A lone tryptophan stands among the many aspartates and glutamates of the site considered here, on a bacterial tetratricopeptide repeat protein. The binder is a helical minibinder of 63 residues.

Target sequence: MTAQLSDALHARISDLSEAGNELADDGDLAGAERTWLGAVPLLPEPAVQWEAYTWLWASIGDVRYDQDDFAGAADAFFNALNGAGGIENPFVHFMLGKALLRTDRRPRAIDELLRAYLLDDELFEIDDEGEELLQAMRDFGVRDI

Starting binder: MEIWEIVGEFDSLREFIEFLRELISDSSREEGREIVRELLRNGGVRRNPFLRRFLRKILRKLR

In silico complex, binder last:
Amino acid sequence: MTAQLSDALHARISDLSEAGNELADDGDLAGAERTWLGAVPLLPEPAVQWEAYTWLWASIGDVRYDQDDFAGAADAFFNALNGAGGIENPFVHFMLGKALLRTDRRPRAIDELLRAYLLDDELFEIDDEGEELLQAMRDFGVRDI
Amino acid sequence: MEIWEIVGEFDSLREFIEFLRELISDSSREEGREIVRELLRNGGVRRNPFLRRFLRKILRKLR
């Protein structure tokens, strides 16, 4: 069962999402962030019911992370985690864990990284920080990874 | 266009990433940039946040 946006609103959100993607693809991470932040208020309340909420906040978190705004990235991924589909999404747990580790919130970081691993361990094989993250988890006491 | 056909043939993200790394390694910087830009235009890739992130990082390295 899914709620649906009106056609006009869906098109508006899609246009902003795509504009942000193009800015990020071109390296304008701050511009992408501003564009996606502008799209979030357009979502009818409760905003967390929409998959777009989850995607927008995950995208915002991603570019904040690459701008070294790790605390802001963690905030964004927490929002994404609370949105539709967020808790089941290994990418959201993975990036939240990475951001938390960079802000020295290690116990929660390891918990999120373990959740990501149990959902999809391939992320740790592919991400350029993956082995470092696995080692951080082992150092914290996580076994059988 | 051949790249788009190949993207649909992988059983896992890891296999796709390994293939892509090899293809980029065998290409000039300019060729690599165009390959990544074409992949970023692919609808399925754009809807996959991990792939978008991975491809954006490669694109920046090829600048």

All structures and outcomes here are computed predictions, untested at the bench. Each candidate is made from and compared with the template, meaning the best design so far. Replacements are always in the binder, and target residues are identified as such.

## Candidate 1

Q: What follows from Leu51Met and Phe54Tyr, both in the binder's fourth helix?

A: The pair is predicted to be advantageous and enters the template. Phe54 has no steady partner, whereas Tyr54 rests against target Ile126 and Asp127 and hydrogen-bonds to the latter, as its added hydroxyl allows. Binder Arg52 also gains a salt bridge to target Asp25. Position 51 makes no lasting contact either way, so tyrosine is the likelier contributor, though neither replacement is tested alone.

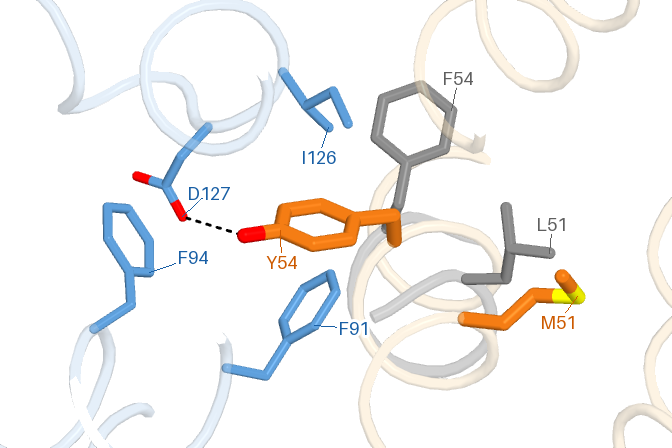
Phe54Tyr and Leu51Met, with old side chains gray, new ones orange, and target Phe91, Phe94, Ile126 and Asp127 blue. Throughout, dashed lines are the polar contacts of just the one model drawn; a bond that most other predictions lack is treated as absent in the text.

## Candidate 2

Q: How does Arg47Val, in the loop before that helix, fare?

A: It is predicted to be damaging, so Arg47 stays. Arginine hydrogen-bonds to target His10 and lies against target Trp55, while the short valine holds neither. Neighbouring binder Arg46 also loses its links to target Glu18 and Asn21, suggesting that position 47 helps seat the loop.

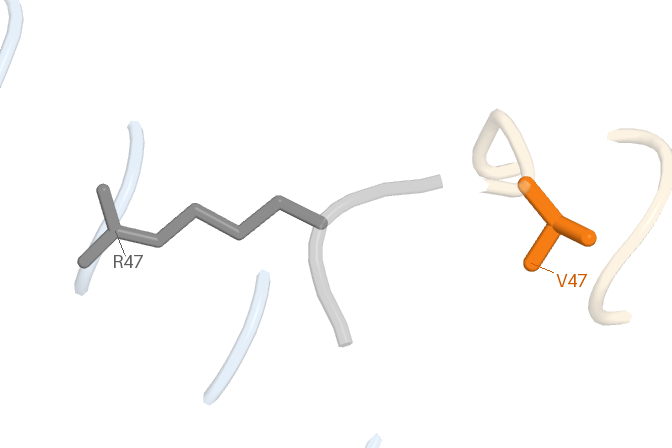
Arg47Val, with the old binder laid onto the new pose and no target residue near enough to draw.

## Candidate 3

Q: What does a hydroxyl do when Phe50Tyr adds one in the fourth helix?

A: The prediction is a damaging change, which is not kept. Phe50 touches target Phe91, and tyrosine also reaches target Leu123 and Ile126. However, binder Tyr54 loses its hold on target Asp127, so the larger ring may compete with a more useful neighbour.

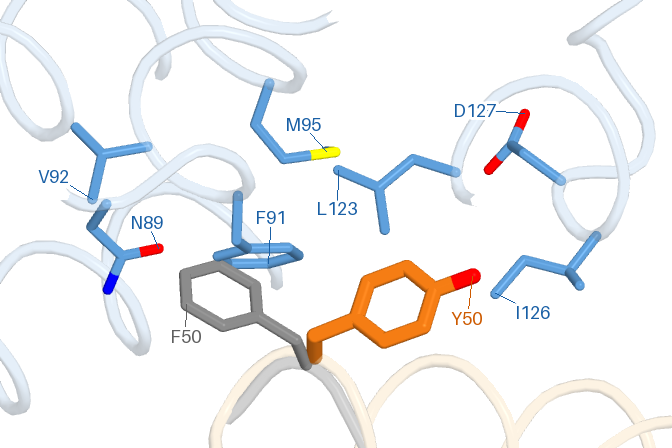
Phe50Tyr among target Phe91, Leu123, Ile126 and Asp127.

## Candidate 4

Q: What is the effect of Arg56Ile, farther along the same helix?

A: It is predicted to be severely damaging, and the template stands. Arg56 lies across target Ala24 and Asp25 and forms a salt bridge with target Asp62. With isoleucine, the binder cannot be placed reliably, plausibly because both reach and positive charge are gone.

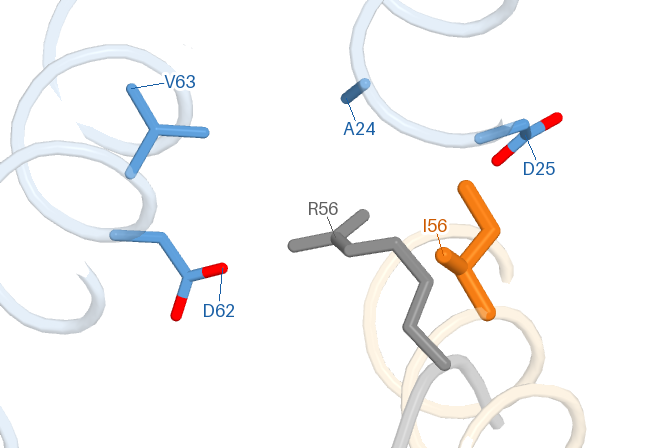
Arg56Ile beside target Ala24, Asp25, Asp62 and Val63.

## Candidate 5

Q: What happens when Arg21Val in the second helix accompanies Pro49Asp in the fourth?

A: Together they are predicted to be damaging, and both are dropped. Valine gives up a glancing contact with target Ile126. Pro49 sits against target Trp55 and Ala58, whereas aspartate meets target Phe91. A carboxylate probably suits this nonpolar patch poorly, but the blame cannot be divided.

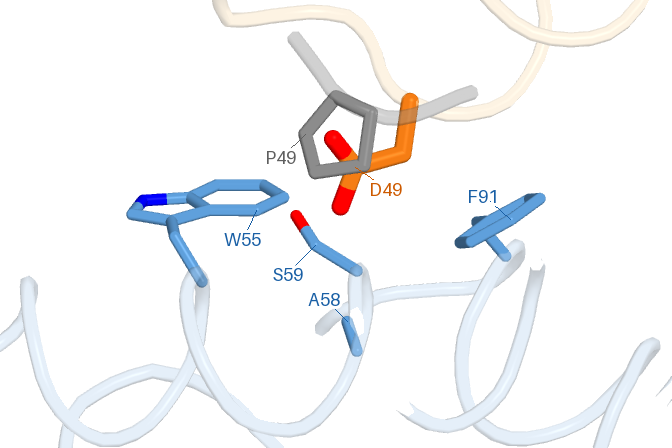
Pro49Asp with target Trp55, Ala58, Ser59 and Phe91.

## Candidate 6

Q: How does the design respond to Arg47Tyr with Arg56Asn?

A: This candidate is predicted to be severely damaging and is set aside. In the template, Arg47 engages target His10 and Trp55, and Arg56 pairs with target Asp62. Without them, no dependable arrangement emerges. That agrees with Arg56Ile, although tyrosine's own effect remains unknown.

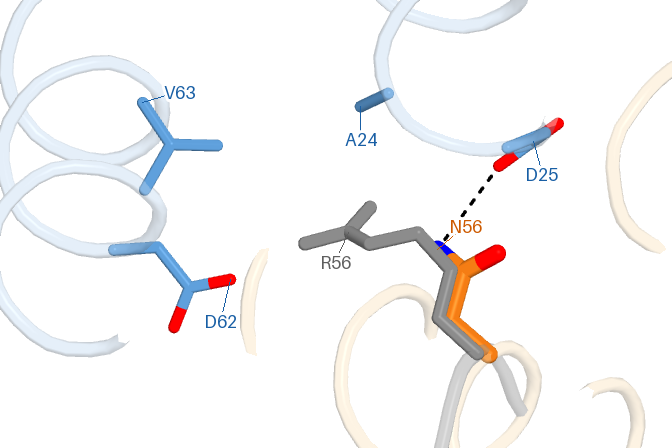
Arg56Asn near target Ala24, Asp25, Asp62 and Val63.

## Candidate 7

Q: What comes of Arg46Tyr in the binder's loop?

A: Tyrosine is predicted to be damaging, so arginine remains. Arg46 forms a salt bridge with target Glu18 and a backbone hydrogen bond to target Asn21. Tyr46 finds no steady partner, and binder Tyr54 loses target Asp127 as well. A neutral ring seems a poor substitute for the charge pair.

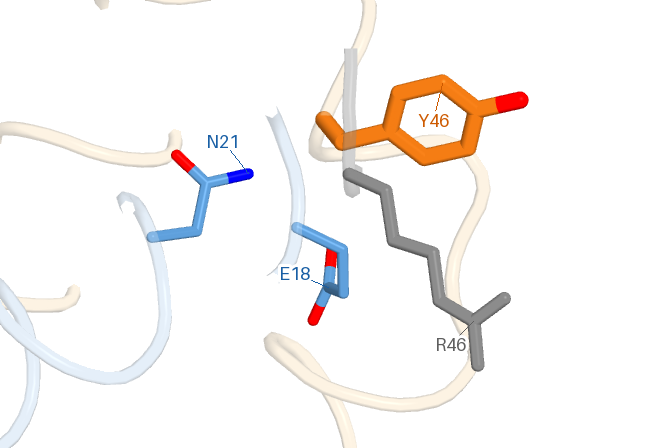
Arg46Tyr with target Glu18 and Asn21.

## Candidate 8

Q: Leu59Glu puts an acid late in the fourth helix. What is the result?

A: A severely damaging effect is predicted, and Leu59 is retained. Leucine only grazes target Asp25, yet with glutamate the binder's placement becomes uncertain. Repulsion from that aspartate is a reasonable inference: even a marginal position can be sensitive to charge.

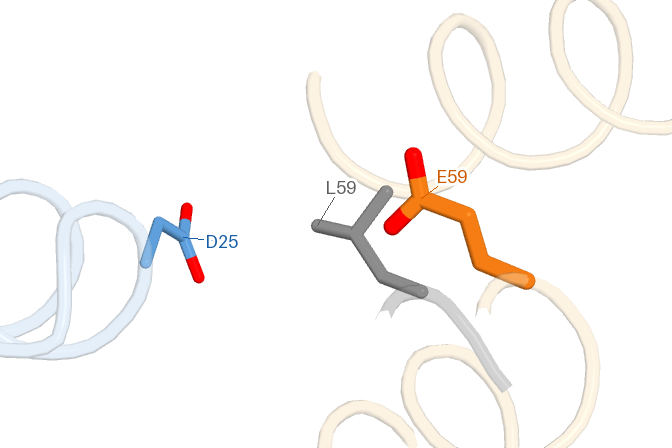
Leu59Glu beside target Asp25.

## Candidate 9

Q: What do Phe50Ser and Arg53Trp do together in the fourth helix?

A: They are predicted to be severely damaging, and neither is carried forward. Phe50 meets target Phe91, while Arg53 lies against target Met95 and forms salt bridges with target Asp62, Asp66 and Asp127. The variant has no trustworthy pose. Tryptophan cannot supply those bridges, but serine may share responsibility.

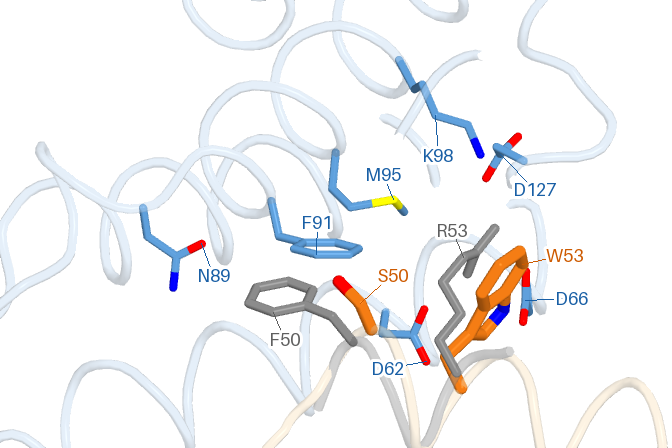
Arg53Trp and Phe50Ser laid onto the earlier design's pose, with target Asp62, Asp66, Phe91, Met95 and Asp127.

## Candidate 10

Q: How does Phe50Leu perform alongside the reversal Tyr54Phe?

A: The combination is predicted to be damaging, leaving the template unchanged. Leu50 keeps target Phe91 and adds target Leu123 and Ile126. Phe54, however, loses the hydrogen bond to target Asp127 and merely brushes target Ile126. This supports a role for the hydroxyl without isolating it.

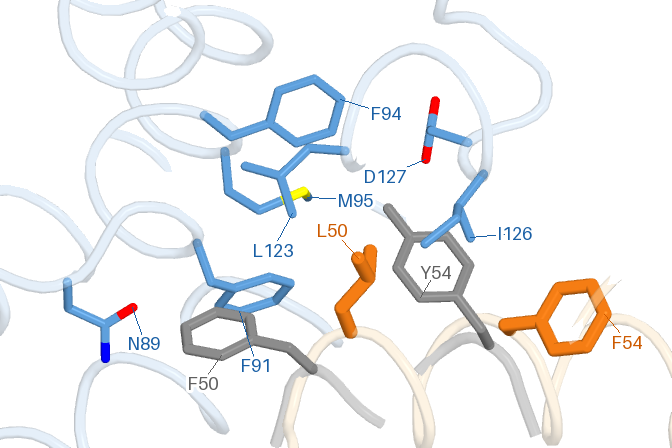
Phe50Leu and Tyr54Phe among target Phe91, Leu123, Ile126 and Asp127.

## Candidate 11

Q: What about Leu40Met in the third helix with Leu59Phe in the fourth?

A: This pairing is predicted to be damaging, so both leucines stay. Leu40 rests against target Asp25, which Leu59 touches lightly. After the replacements, the binder's position is too uncertain to read contacts from. Both new residues are nonpolar, so shape may be the difficulty.

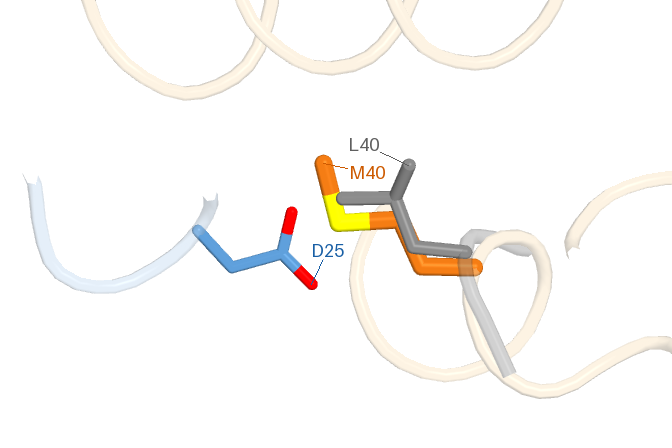
Leu40Met next to target Asp25.

## Candidate 12

Q: Back in the loop, what does Arg47His bring?

A: Histidine is predicted to be advantageous and joins the template. It gives up arginine's hydrogen bond to target His10 but, unlike valine, stays against target Trp55. Contact with the tryptophan therefore seems the more important role, and a flat ring may suit it. No new contact explains the gain.

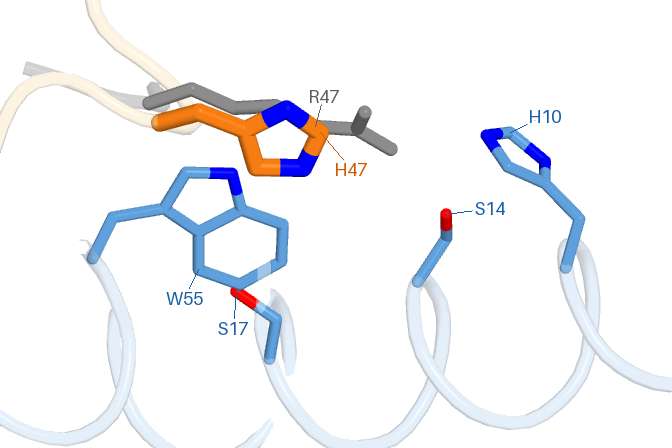
Arg47His with target His10, Ser14, Ser17 and Trp55.

## Candidate 13

Q: What happens when Arg53Glu reverses a charge in the fourth helix?

A: The reversal is predicted to be severely damaging and is discarded. In this template, Arg53 bridges to target Asp62 and Asp66 and touches target Phe91 and Met95. Glutamate leaves no credible docked arrangement. Although target Lys98 is nearby and might welcome an acid, the aspartates appear to dominate.

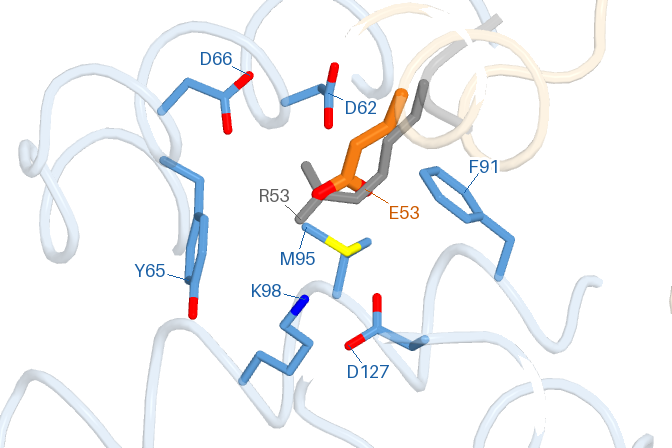
Arg53Glu among target Asp62, Asp66, Phe91, Met95 and Lys98.

## Candidate 14

Q: How does Leu59Phe behave by itself?

A: Alone it is predicted to be damaging, and leucine stays. The faint contact with target Asp25 disappears, and the ring gains nothing in return. So small a difference does not really explain the outcome.

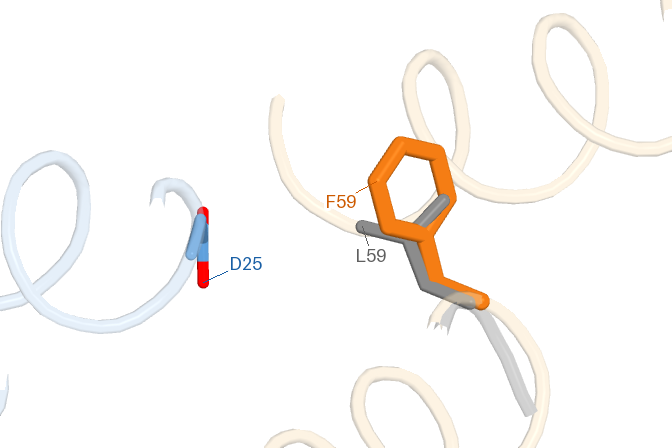
Leu59Phe near target Asp25.

## Candidate 15

Q: What results from combining His47Ile with Arg53His?

A: The prediction is severely damaging, so neither is adopted. Ile47 loses target Trp55, as valine does. His53 still touches target Asp62 and Phe91 but makes no salt bridges, as expected of a shorter, mostly neutral side chain. Binder Arg46 also releases target Glu18 and Asn21. Either replacement could contribute.

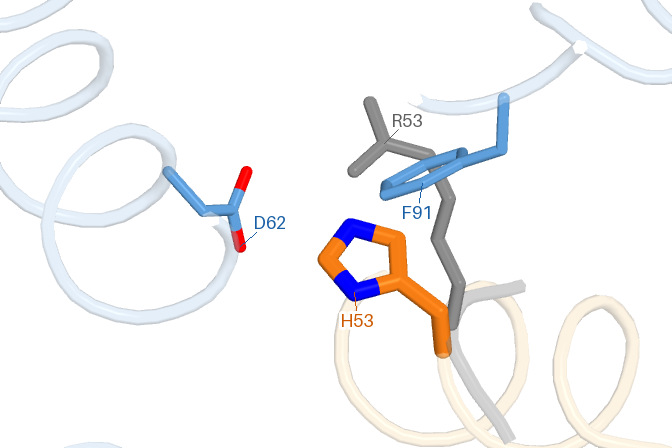
Arg53His with target Asp62 and Phe91, the old binder laid onto the new pose.

## Candidate 16

Q: What does Pro49Val do at the start of the fourth helix?

A: It is predicted to be tolerated, with no clear change, so the template keeps proline. Pro49 contacts target Trp55, Ala58 and Ser59, while valine contacts target Ala58, Asp62 and Phe91. Elsewhere, target Ile126 gains binder Ile17 and Phe50 as partners but loses binder Arg14. The exchanges appear to balance.

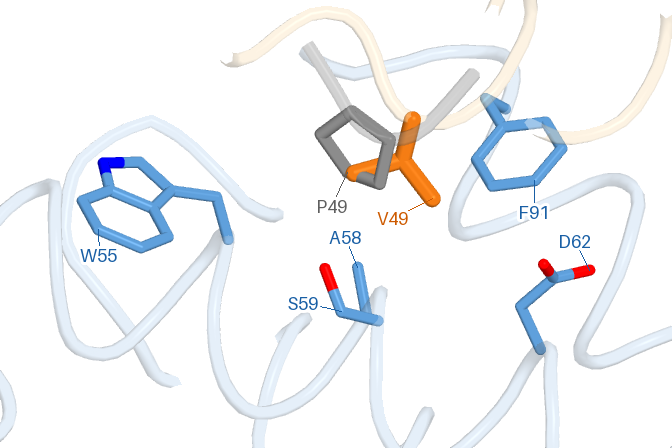
Pro49Val with target Trp55, Ala58, Ser59, Asp62 and Phe91.

## Candidate 17

Q: Phe50Ala trims an aromatic side chain to a methyl group. How does it fare?

A: The trim is predicted to be advantageous and becomes part of the template. Alanine still touches target Phe91. Binder Arg53 regains its salt bridge to target Asp127, and binder Lys57 gains one to target Asp66, although binder Glu18 now approaches the like-charged target Glu125. Less bulk may let the helix settle toward the aspartates. Serine is small too, but its test is confounded by Arg53Trp.

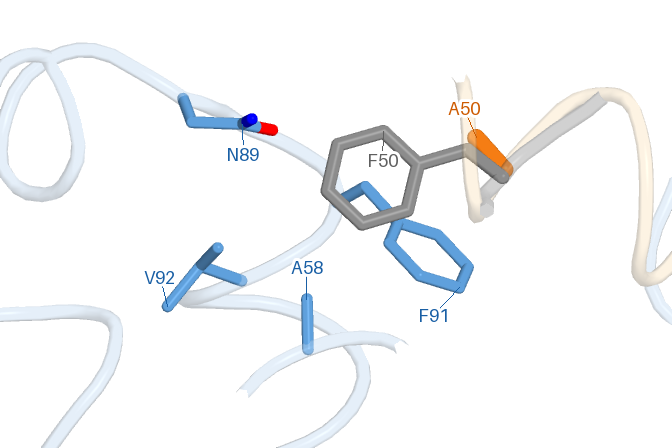
Phe50Ala beside target Ala58, Asn89, Phe91 and Val92.

## Candidate 18

Q: What happens when Pro49Val is tried on this template with Glu2Ser, near the binder's amino terminus?

A: The pair is predicted to be tolerated, essentially neutral, and is not adopted. Position 2 has no steady target contact in either form. Val49 keeps proline's contacts with target Trp55 and Ala58 and adds target Phe91, without evident benefit.

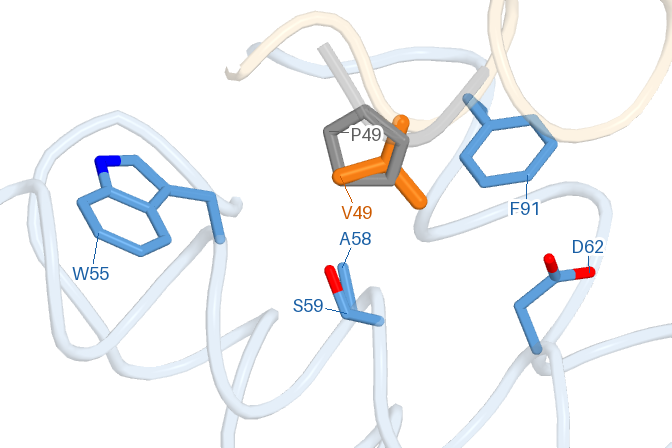
Pro49Val amid target Trp55, Ala58, Ser59, Asp62 and Phe91.

## The resulting design

Candidate 17 is the best overall and is predicted to be far better than the start. It carries Arg47His, Phe50Ala, Leu51Met and Phe54Tyr.

Final binder: MEIWEIVGEFDSLREFIEFLRELISDSSREEGREIVRELLRNGGVRHNPAMRRYLRKILRKLR

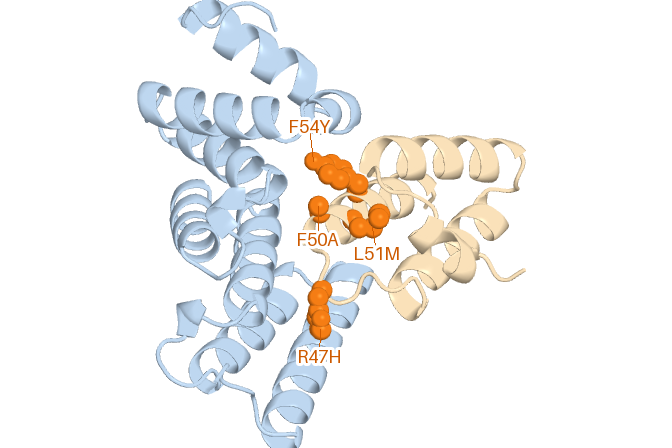
The whole final complex, with the target pale blue, the binder pale orange and side chains that differ from the start as orange spheres.

## What this target wants

The predictions favor long, positively charged side chains facing the target's acids. Binder Arg53 and Arg56 appear central: both pair with target Asp62, with Arg53 also reaching target Asp66 and Asp127, and Arg56 target Asp25. Binder Arg46 ties the loop to target Glu18. Binder Arg14 and Arg37 form further salt bridges, though their importance is untested.

Between these charges, the predictions favor fit over bulk. They prefer histidine at binder position 47 against target Trp55, proline or valine at 49 over target Ala58, and alanine at 50 against target Phe91. Tyrosine at 54, hydrogen-bonded to target Asp127, also seems preferred, on the evidence of paired replacements.

The changes to avoid are acids at binder positions 53 and 59, and probably 49, along with loss of the arginines at 46, 53 or 56. The predictions also disfavor valine at 47, tyrosine at 50 and phenylalanine at 59, where leucine remains the best residue tried.